# Changes to a minibinder against a putative pterin-4-alpha-carbinolamine dehydratase

The target was a bacterial putative pterin-4-alpha-carbinolamine dehydratase.

Target sequence: MHQRLNSTEIDQGLKQLHNWTLDAHNASIHNEWEFDSFKSAMRFFLKIGELAEKLDHHPELLSNFRHIKIRLMTHDAYGLTCKDFELAIEIDQLIKQEFSAHLS

Starting binder: GKEYRFKFILPASNKEYIKEVRKYFLLFLKEVFGVDDAEEIFSDPHLKEIIEKDGYKFHVEKNGDILKIKVENPKGKKVEFELEVKNEKLQ

Every structure and binding effect described here was predicted by computation, not measured.

## Trial 1: p.Phe6Ala/p.Lys7Trp

In the binder's first strand, Phe6 rested against target Phe45 and Leu61, while Lys7 touched target Leu62 and made backbone hydrogen bonds to Leu61 and Ser63. The variant was predicted to bind far less tightly than the starting design. Trp7 kept those contacts, but Ala6 lost Phe45, and binder Tyr4 lost its hydrogen bonds. Removing the ring probably left a hydrophobic gap.

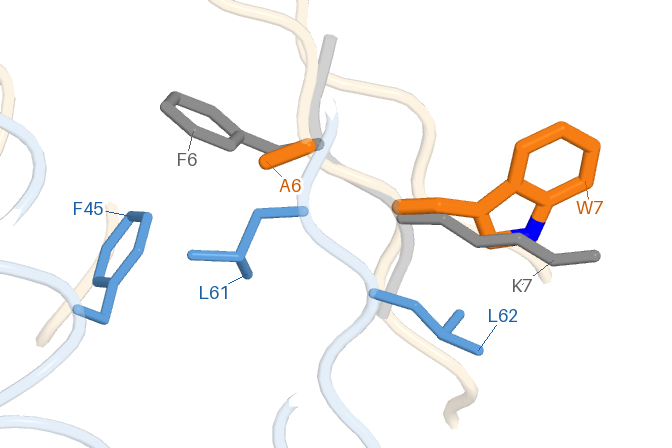
The p.Phe6Ala/p.Lys7Trp changes near target Phe45, Leu61 and Leu62, with old side chains gray, new ones orange and target residues blue. The close-ups each come from a single predicted structure, whose polar contacts are dashed; the description keeps to bonds found in a majority of the models.

## Trial 2: p.Tyr4Lys/p.Glu20Arg

Binder Tyr4 lay against target Ala52, Glu53, His58 and Pro59, hydrogen-bonding to Glu53 and the Gly49 backbone. Glu20, in the binder's first helix, touched target Phe38. Predicted affinity turned out far lower. No reliable bound arrangement emerged, leaving the cause uncertain, though flexible, charged lysine may have replaced the ring poorly.

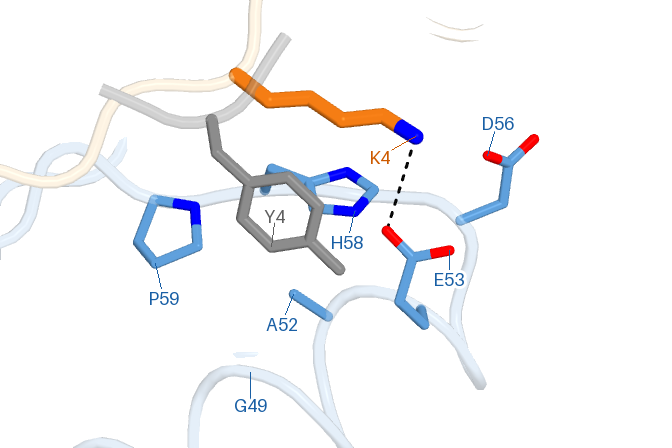
The p.Tyr4Lys change near target Gly49, Ala52, Glu53 and His58.

## Trial 3: p.Arg5Asn/p.Glu20Trp

Binder Arg5 formed a salt bridge with target Glu60 and a backbone bond with Leu61; binder Glu20 touched Phe38. The variant bound about as well in the model. Asn5 retained the backbone bond and Glu60 contact, while Trp20 also reached target Lys39. The salt bridge seemed dispensable, unless tryptophan compensated.

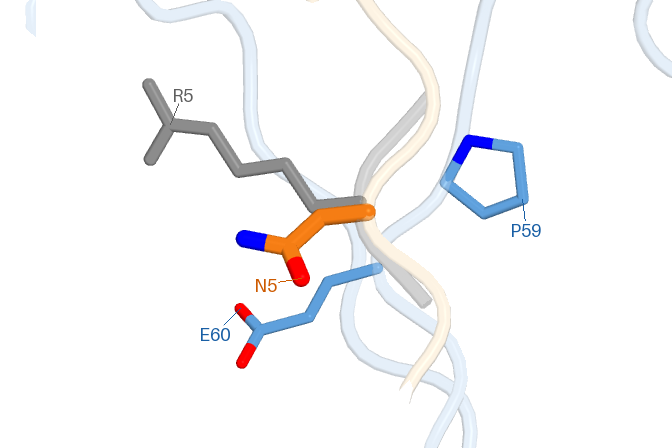
The p.Arg5Asn change beside target Pro59 and Glu60.

## Trial 4: p.Glu3Pro/p.Phe81Leu

Binder Glu3 grazed target His58, and Phe81, in the binder's fifth strand, grazed target Phe45. Computed binding resembled that of the best design so far. Pro3 still brushed His58, and Leu81 made no lasting contact. Both positions appeared peripheral.

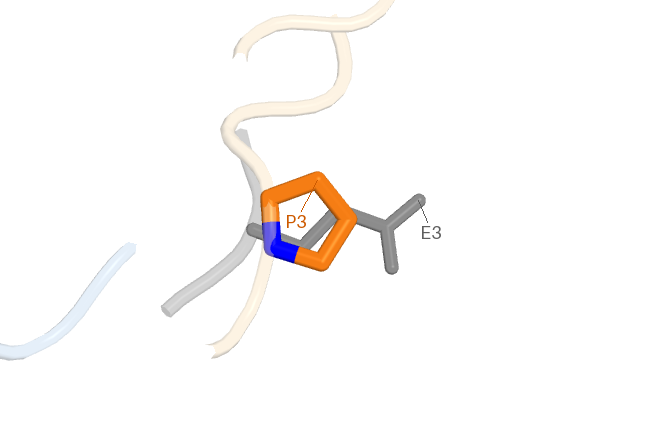
The p.Glu3Pro change, with no target residue close enough to draw.

## Trial 5: p.Ile9Gln/p.Phe81Leu

Binder Ile9 lay against target Leu62 and Asn64, with a backbone bond to Ser63; binder Phe81 skimmed Phe45. The changes decreased predicted affinity. Gln9 kept its neighbors and added a backbone bond to target Phe65. Since Leu81 had been tolerated before, glutamine was the likelier cause, perhaps because a polar side chain suited Leu62 less well.

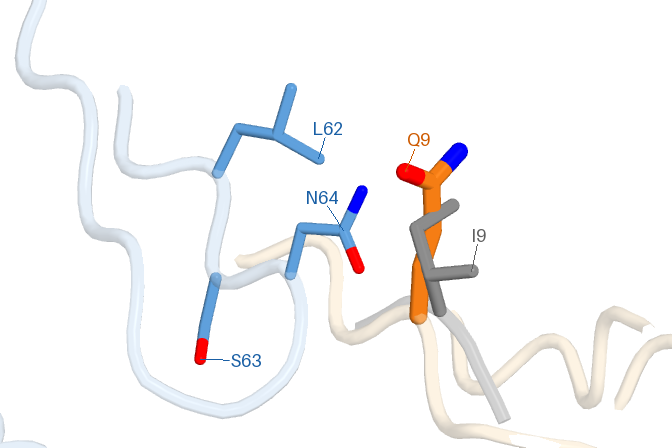
The p.Ile9Gln change beside target Leu62, Ser63 and Asn64.

## Trial 6: p.Glu31Arg/p.Leu67Ile

Neither Glu31, in the binder's first helix, nor Leu67, in its fourth strand, consistently touched the target. The variant's predicted affinity came out ahead, and both changes were carried forward. The new residues also stayed clear of the target, so contacts did not explain the gain.

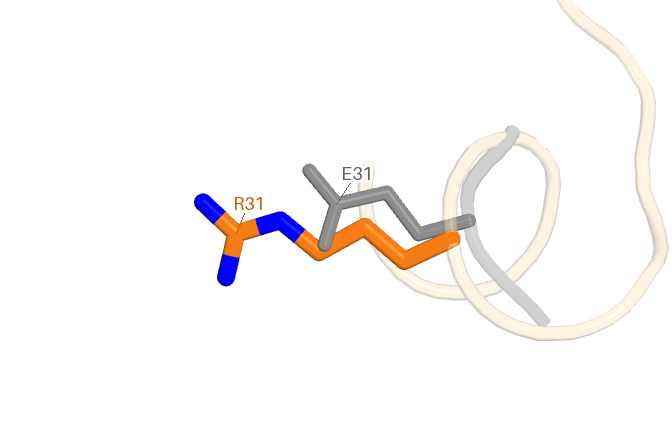
The p.Glu31Arg change, with no target residue close enough to draw.

## Trial 7: p.Arg5Lys/p.Tyr17Val

Binder Arg5 touched target Glu60. Tyr17, in the binder's first helix, contacted target Phe38 and Phe65 and hydrogen-bonded to the latter's backbone. The variant was predicted to bind about as tightly as the best design so far. Lys5 kept Glu60 and added a backbone bond to target Pro59. Val17 still met both rings, suggesting that nonpolar contact sufficed there.

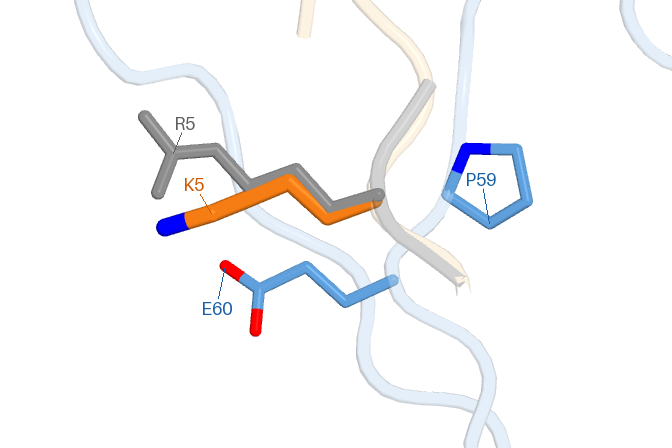
The p.Arg5Lys change beside target Pro59 and Glu60.

## Trial 8: p.Asn14Ser/p.Arg31Glu

Binder Asn14, in a loop, and Arg31 had no persistent target contacts. Modelled affinity was essentially unchanged. Neither replacement engaged the target. Restoring Glu31 without an evident penalty hinted that Ile67 mattered more in trial 6, although it was never tested alone.

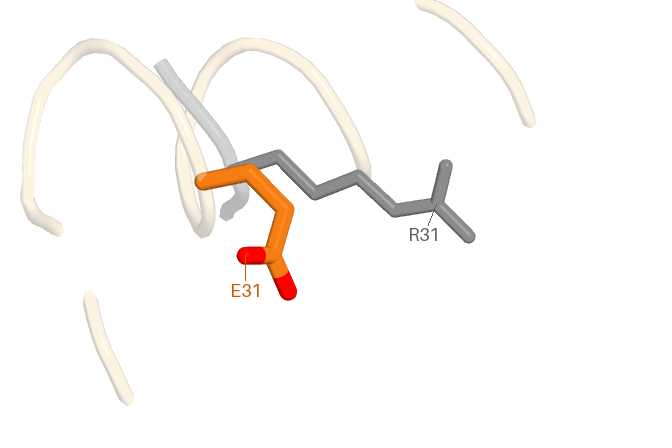
The p.Arg31Glu change, with no target residue close enough to draw.

## Trial 9: p.Arg5Ala/p.Gln91Glu

Binder Arg5 lay against target Glu60, and the binder's terminal Gln91 brushed target Phe65. The variant was predicted to bind worse. Ala5 kept its backbone bond to target Leu61 but lost Glu60, which asparagine and lysine had both reached. Alanine may have been too short, though Glu91 also lost its slight contact.

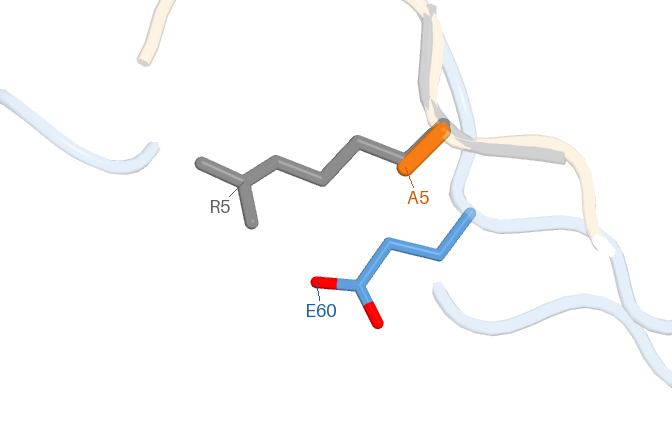
The p.Arg5Ala change beside target Glu60.

## Trial 10: p.Tyr4Leu/p.Glu20Ala

Binder Tyr4 contacted target Gly49, Ala52, Glu53 and His58, and binder Glu20 touched Phe38. Computed binding trailed that of the best design so far. Ala20 still touched Phe38, but Leu4 retained only His58. Leucine, although hydrophobic, apparently could not span the site as a ring did.

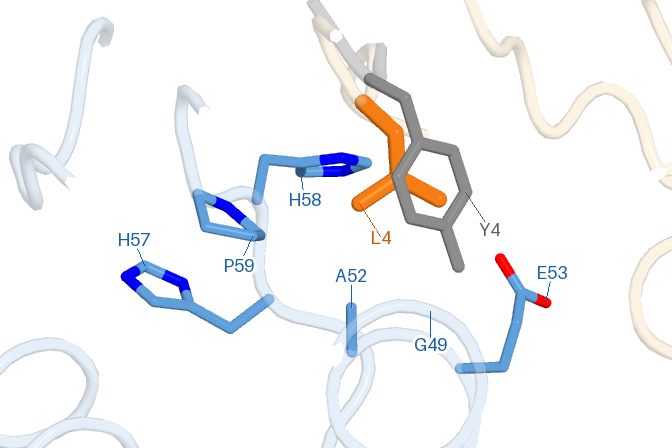
The p.Tyr4Leu change near target Gly49, Ala52, Glu53 and His58.

## Trial 11: p.Ile9Val/p.Tyr24Leu

Binder Ile9 touched target Leu62 and Asn64. Tyr24, in the binder's first helix, nestled against target Phe38, Met42 and Leu46. The changes sharply decreased predicted affinity. Val9 lost Leu62, and Leu24 exchanged Phe38 for target Phe45. Either smaller side chain could have loosened the hydrophobic fit.

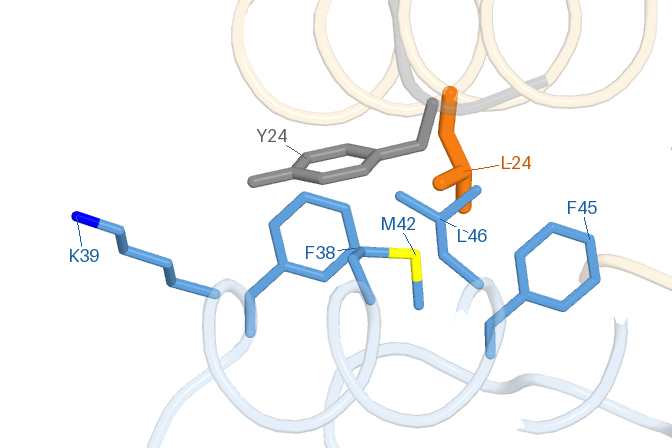
The p.Tyr24Leu change near target Phe38, Met42, Phe45 and Leu46.

## Trial 12: p.Phe6Tyr/p.Tyr24Leu

Binder Phe6 contacted target Phe45 and Leu61, while binder Tyr24 met Phe38, Met42 and Leu46. Predicted affinity came out far behind. Tyr6 additionally reached target Pro59 and hydrogen-bonded to His58, but binder Tyr4 lost its hydrogen bonds and its contact with target Ala52. The added hydroxyl may have crowded Tyr4, although Leu24, again missing Phe38, could also have explained the drop.

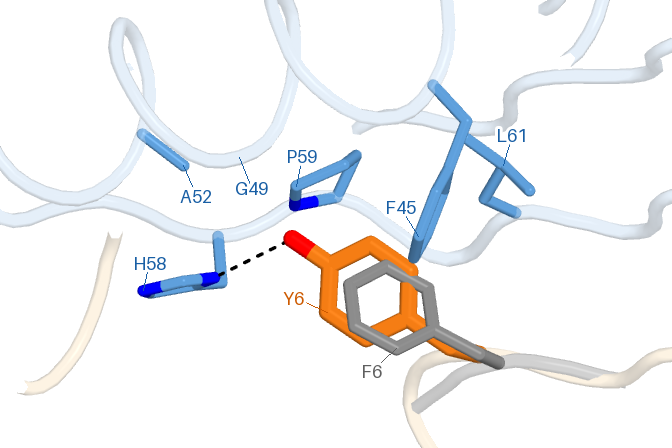
The p.Phe6Tyr change near target Phe45, His58, Pro59 and Leu61.

## Trial 13: p.Tyr4Asn/p.Glu20Arg

Binder Tyr4 bridged target Gly49, Ala52, Glu53 and His58; binder Glu20 touched Phe38. The variant was predicted to bind far less tightly than the best design so far. Asn4 kept only His58, while Arg20 still touched Phe38. Small, polar asparagine probably covered too little surface, but Arg20, shared with trial 2, remained a possible contributor.

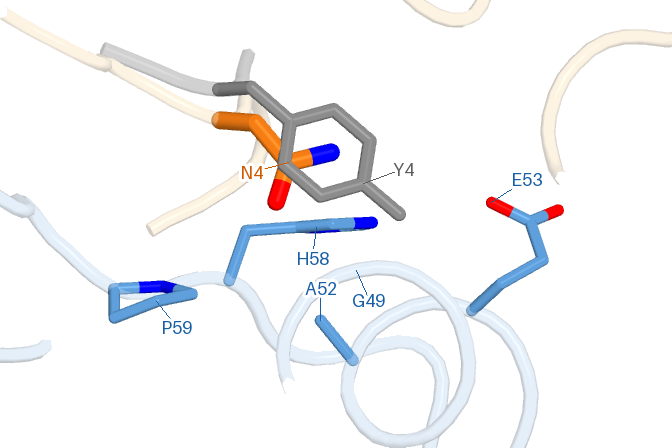
The p.Tyr4Asn change near target Gly49, Ala52, Glu53 and His58.

## Trial 14: p.Phe8Tyr/p.Lys77Phe

Phe8, in the binder's first strand, sat against target Met42, Phe45 and Ser63. Lys77, in its fifth strand, formed a salt bridge with target Glu53 and touched His58. Computed affinity turned out much lower. The complex could not be modelled dependably, so a hydroxyl in a nonpolar site and the removed charge pair were only possible explanations.

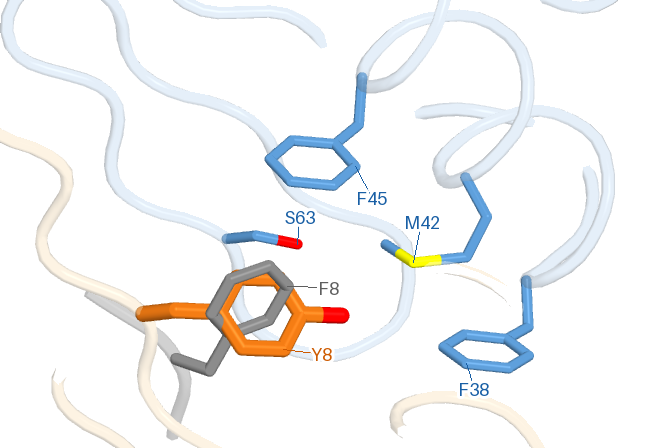
The p.Phe8Tyr change near target Phe38, Met42, Phe45 and Ser63.

## Trial 15: p.Lys2Phe/p.Tyr24Phe

Lys2, in the binder's opening loop, skimmed target His58; binder Tyr24 contacted Phe38, Met42 and Leu46. The variant bound far worse in the model. Phe2 made no lasting contact. Phe24, like leucine, exchanged Phe38 for Phe45, and binder Phe28 lost target Phe45. Tyrosine's hydroxyl may have helped seat the helix, though its effect was not isolated.

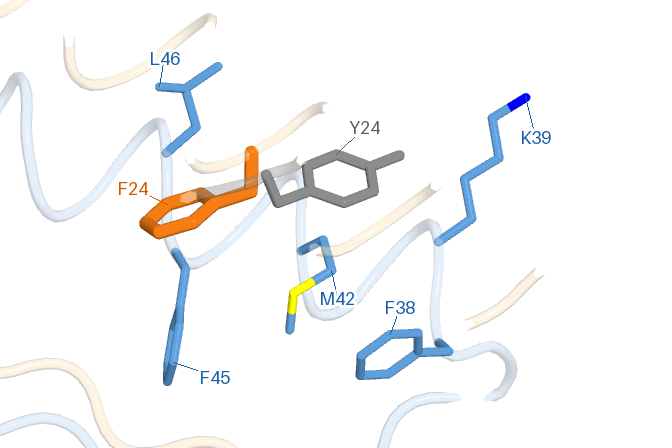
The p.Tyr24Phe change near target Phe38, Met42, Phe45 and Leu46.

## Trial 16: p.Lys2Ile/p.Glu3Ser

Binder Lys2 and Glu3 each lightly touched target His58. Predicted binding resembled that of the best design so far. Ile2 made no regular contact, and Ser3 settled against His58. This tolerance pointed toward Phe24 as the likelier problem in trial 15.

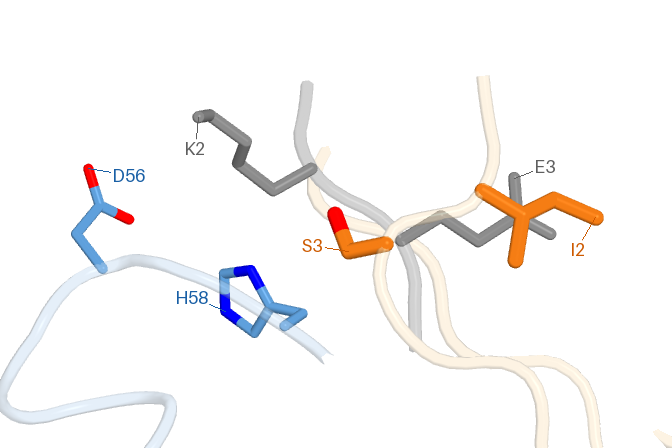
The p.Lys2Ile/p.Glu3Ser changes near target Asp56 and His58.

## Trial 17: p.Lys2Thr/p.Phe8Thr

Binder Lys2 grazed target His58, while binder Phe8 lay against Met42, Phe45 and Ser63. The changes greatly decreased predicted affinity. Thr2 had no lasting contact, and Thr8 only brushed target Asn64 and Phe65. Binder Phe6 and Lys7 lost target Leu61, and binder Ile9 lost Leu62. Without the ring as an anchor, the strand seemed to have slipped.

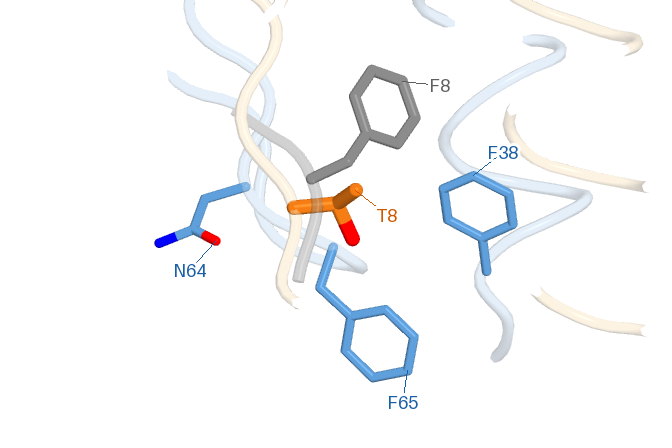
The p.Phe8Thr change near target Phe38, Asn64 and Phe65, with the old binder overlaid on the new pose.

## Trial 18: p.Tyr4Phe/p.Asn14Lys

Binder Tyr4 touched target Ala52 and His58 and hydrogen-bonded to Gly49 and Glu53; binder Asn14 had no regular partner. Predicted affinity came out ahead, and both changes were carried forward. Phe4 gave up the hydrogen bonds but fitted against target Gly49, Ala52, His58 and Pro59. Lys14 and binder Leu10 reached target Phe65, and binder Ile9 gained a backbone bond to it. The ring apparently mattered more than its hydroxyl, though either change could have supplied the gain.

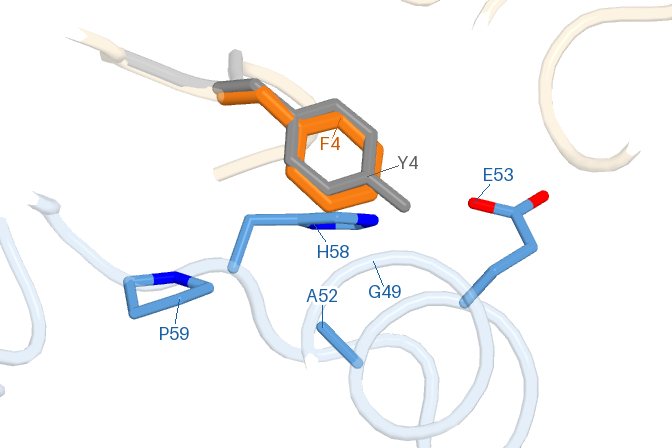
The p.Tyr4Phe change near target Gly49, Ala52, His58 and Pro59.

## Trial 19: p.Lys2Arg/p.His59Asp

Binder Lys2 now formed a salt bridge with target Asp56, while His59, in the binder's third strand, had no steady partner. The variant was predicted to bind about as tightly as the best design so far. Arg2 only grazed target His58, and binder Asp59 stayed clear of the target. The lost salt bridge seemed to have contributed little.

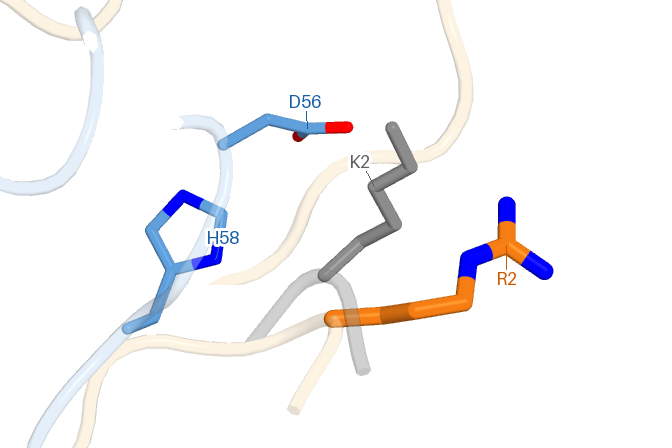
The p.Lys2Arg change near target Asp56 and His58.

## The final design

The best design overall came from trial 18 and carried p.Tyr4Phe/p.Asn14Lys/p.Glu31Arg/p.Leu67Ile. It was predicted to bind better than the starting design, with a confidently modelled interface.

Final binder: GKEFRFKFILPASKKEYIKEVRKYFLLFLKRVFGVDDAEEIFSDPHLKEIIEKDGYKFHVEKNGDIIKIKVENPKGKKVEFELEVKNEKLQ

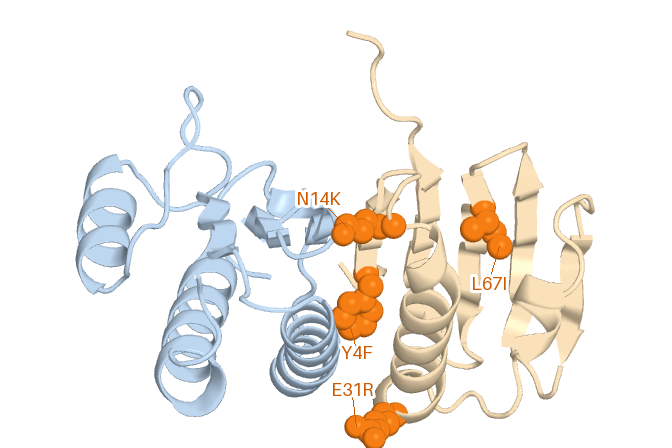
The final complex, with the target pale blue, the binder pale orange and side chains differing from the start as orange spheres.

## What the predictions favored

The predictions favored a binder strand paired through its backbone with target Leu61, Ser63 and Phe65. Along it, they favored Phe4 against target Gly49, Ala52, His58 and Pro59, Phe6 and Phe8 around target Phe45, hydrophobic Ile9 beside target Leu62, and a residue 5 long enough to reach target Glu60.

On the binder helix, tyrosine was preferred at position 24, facing target Met42 and Leu46, while position 17 accepted valine against target Phe38 and Phe65. Binder Lys14 near Phe65, Lys77 paired with target Glu53, and Ile67 looked worth keeping. Binder positions 2 and 3 tolerated variety.

The predictions argued against nonaromatic residues at binder position 4, shrinking or hydroxylating Phe6 or Phe8, a shorter or polar residue 9, and replacing Tyr24. Because every trial combined two changes, these position-by-position preferences remained inferences.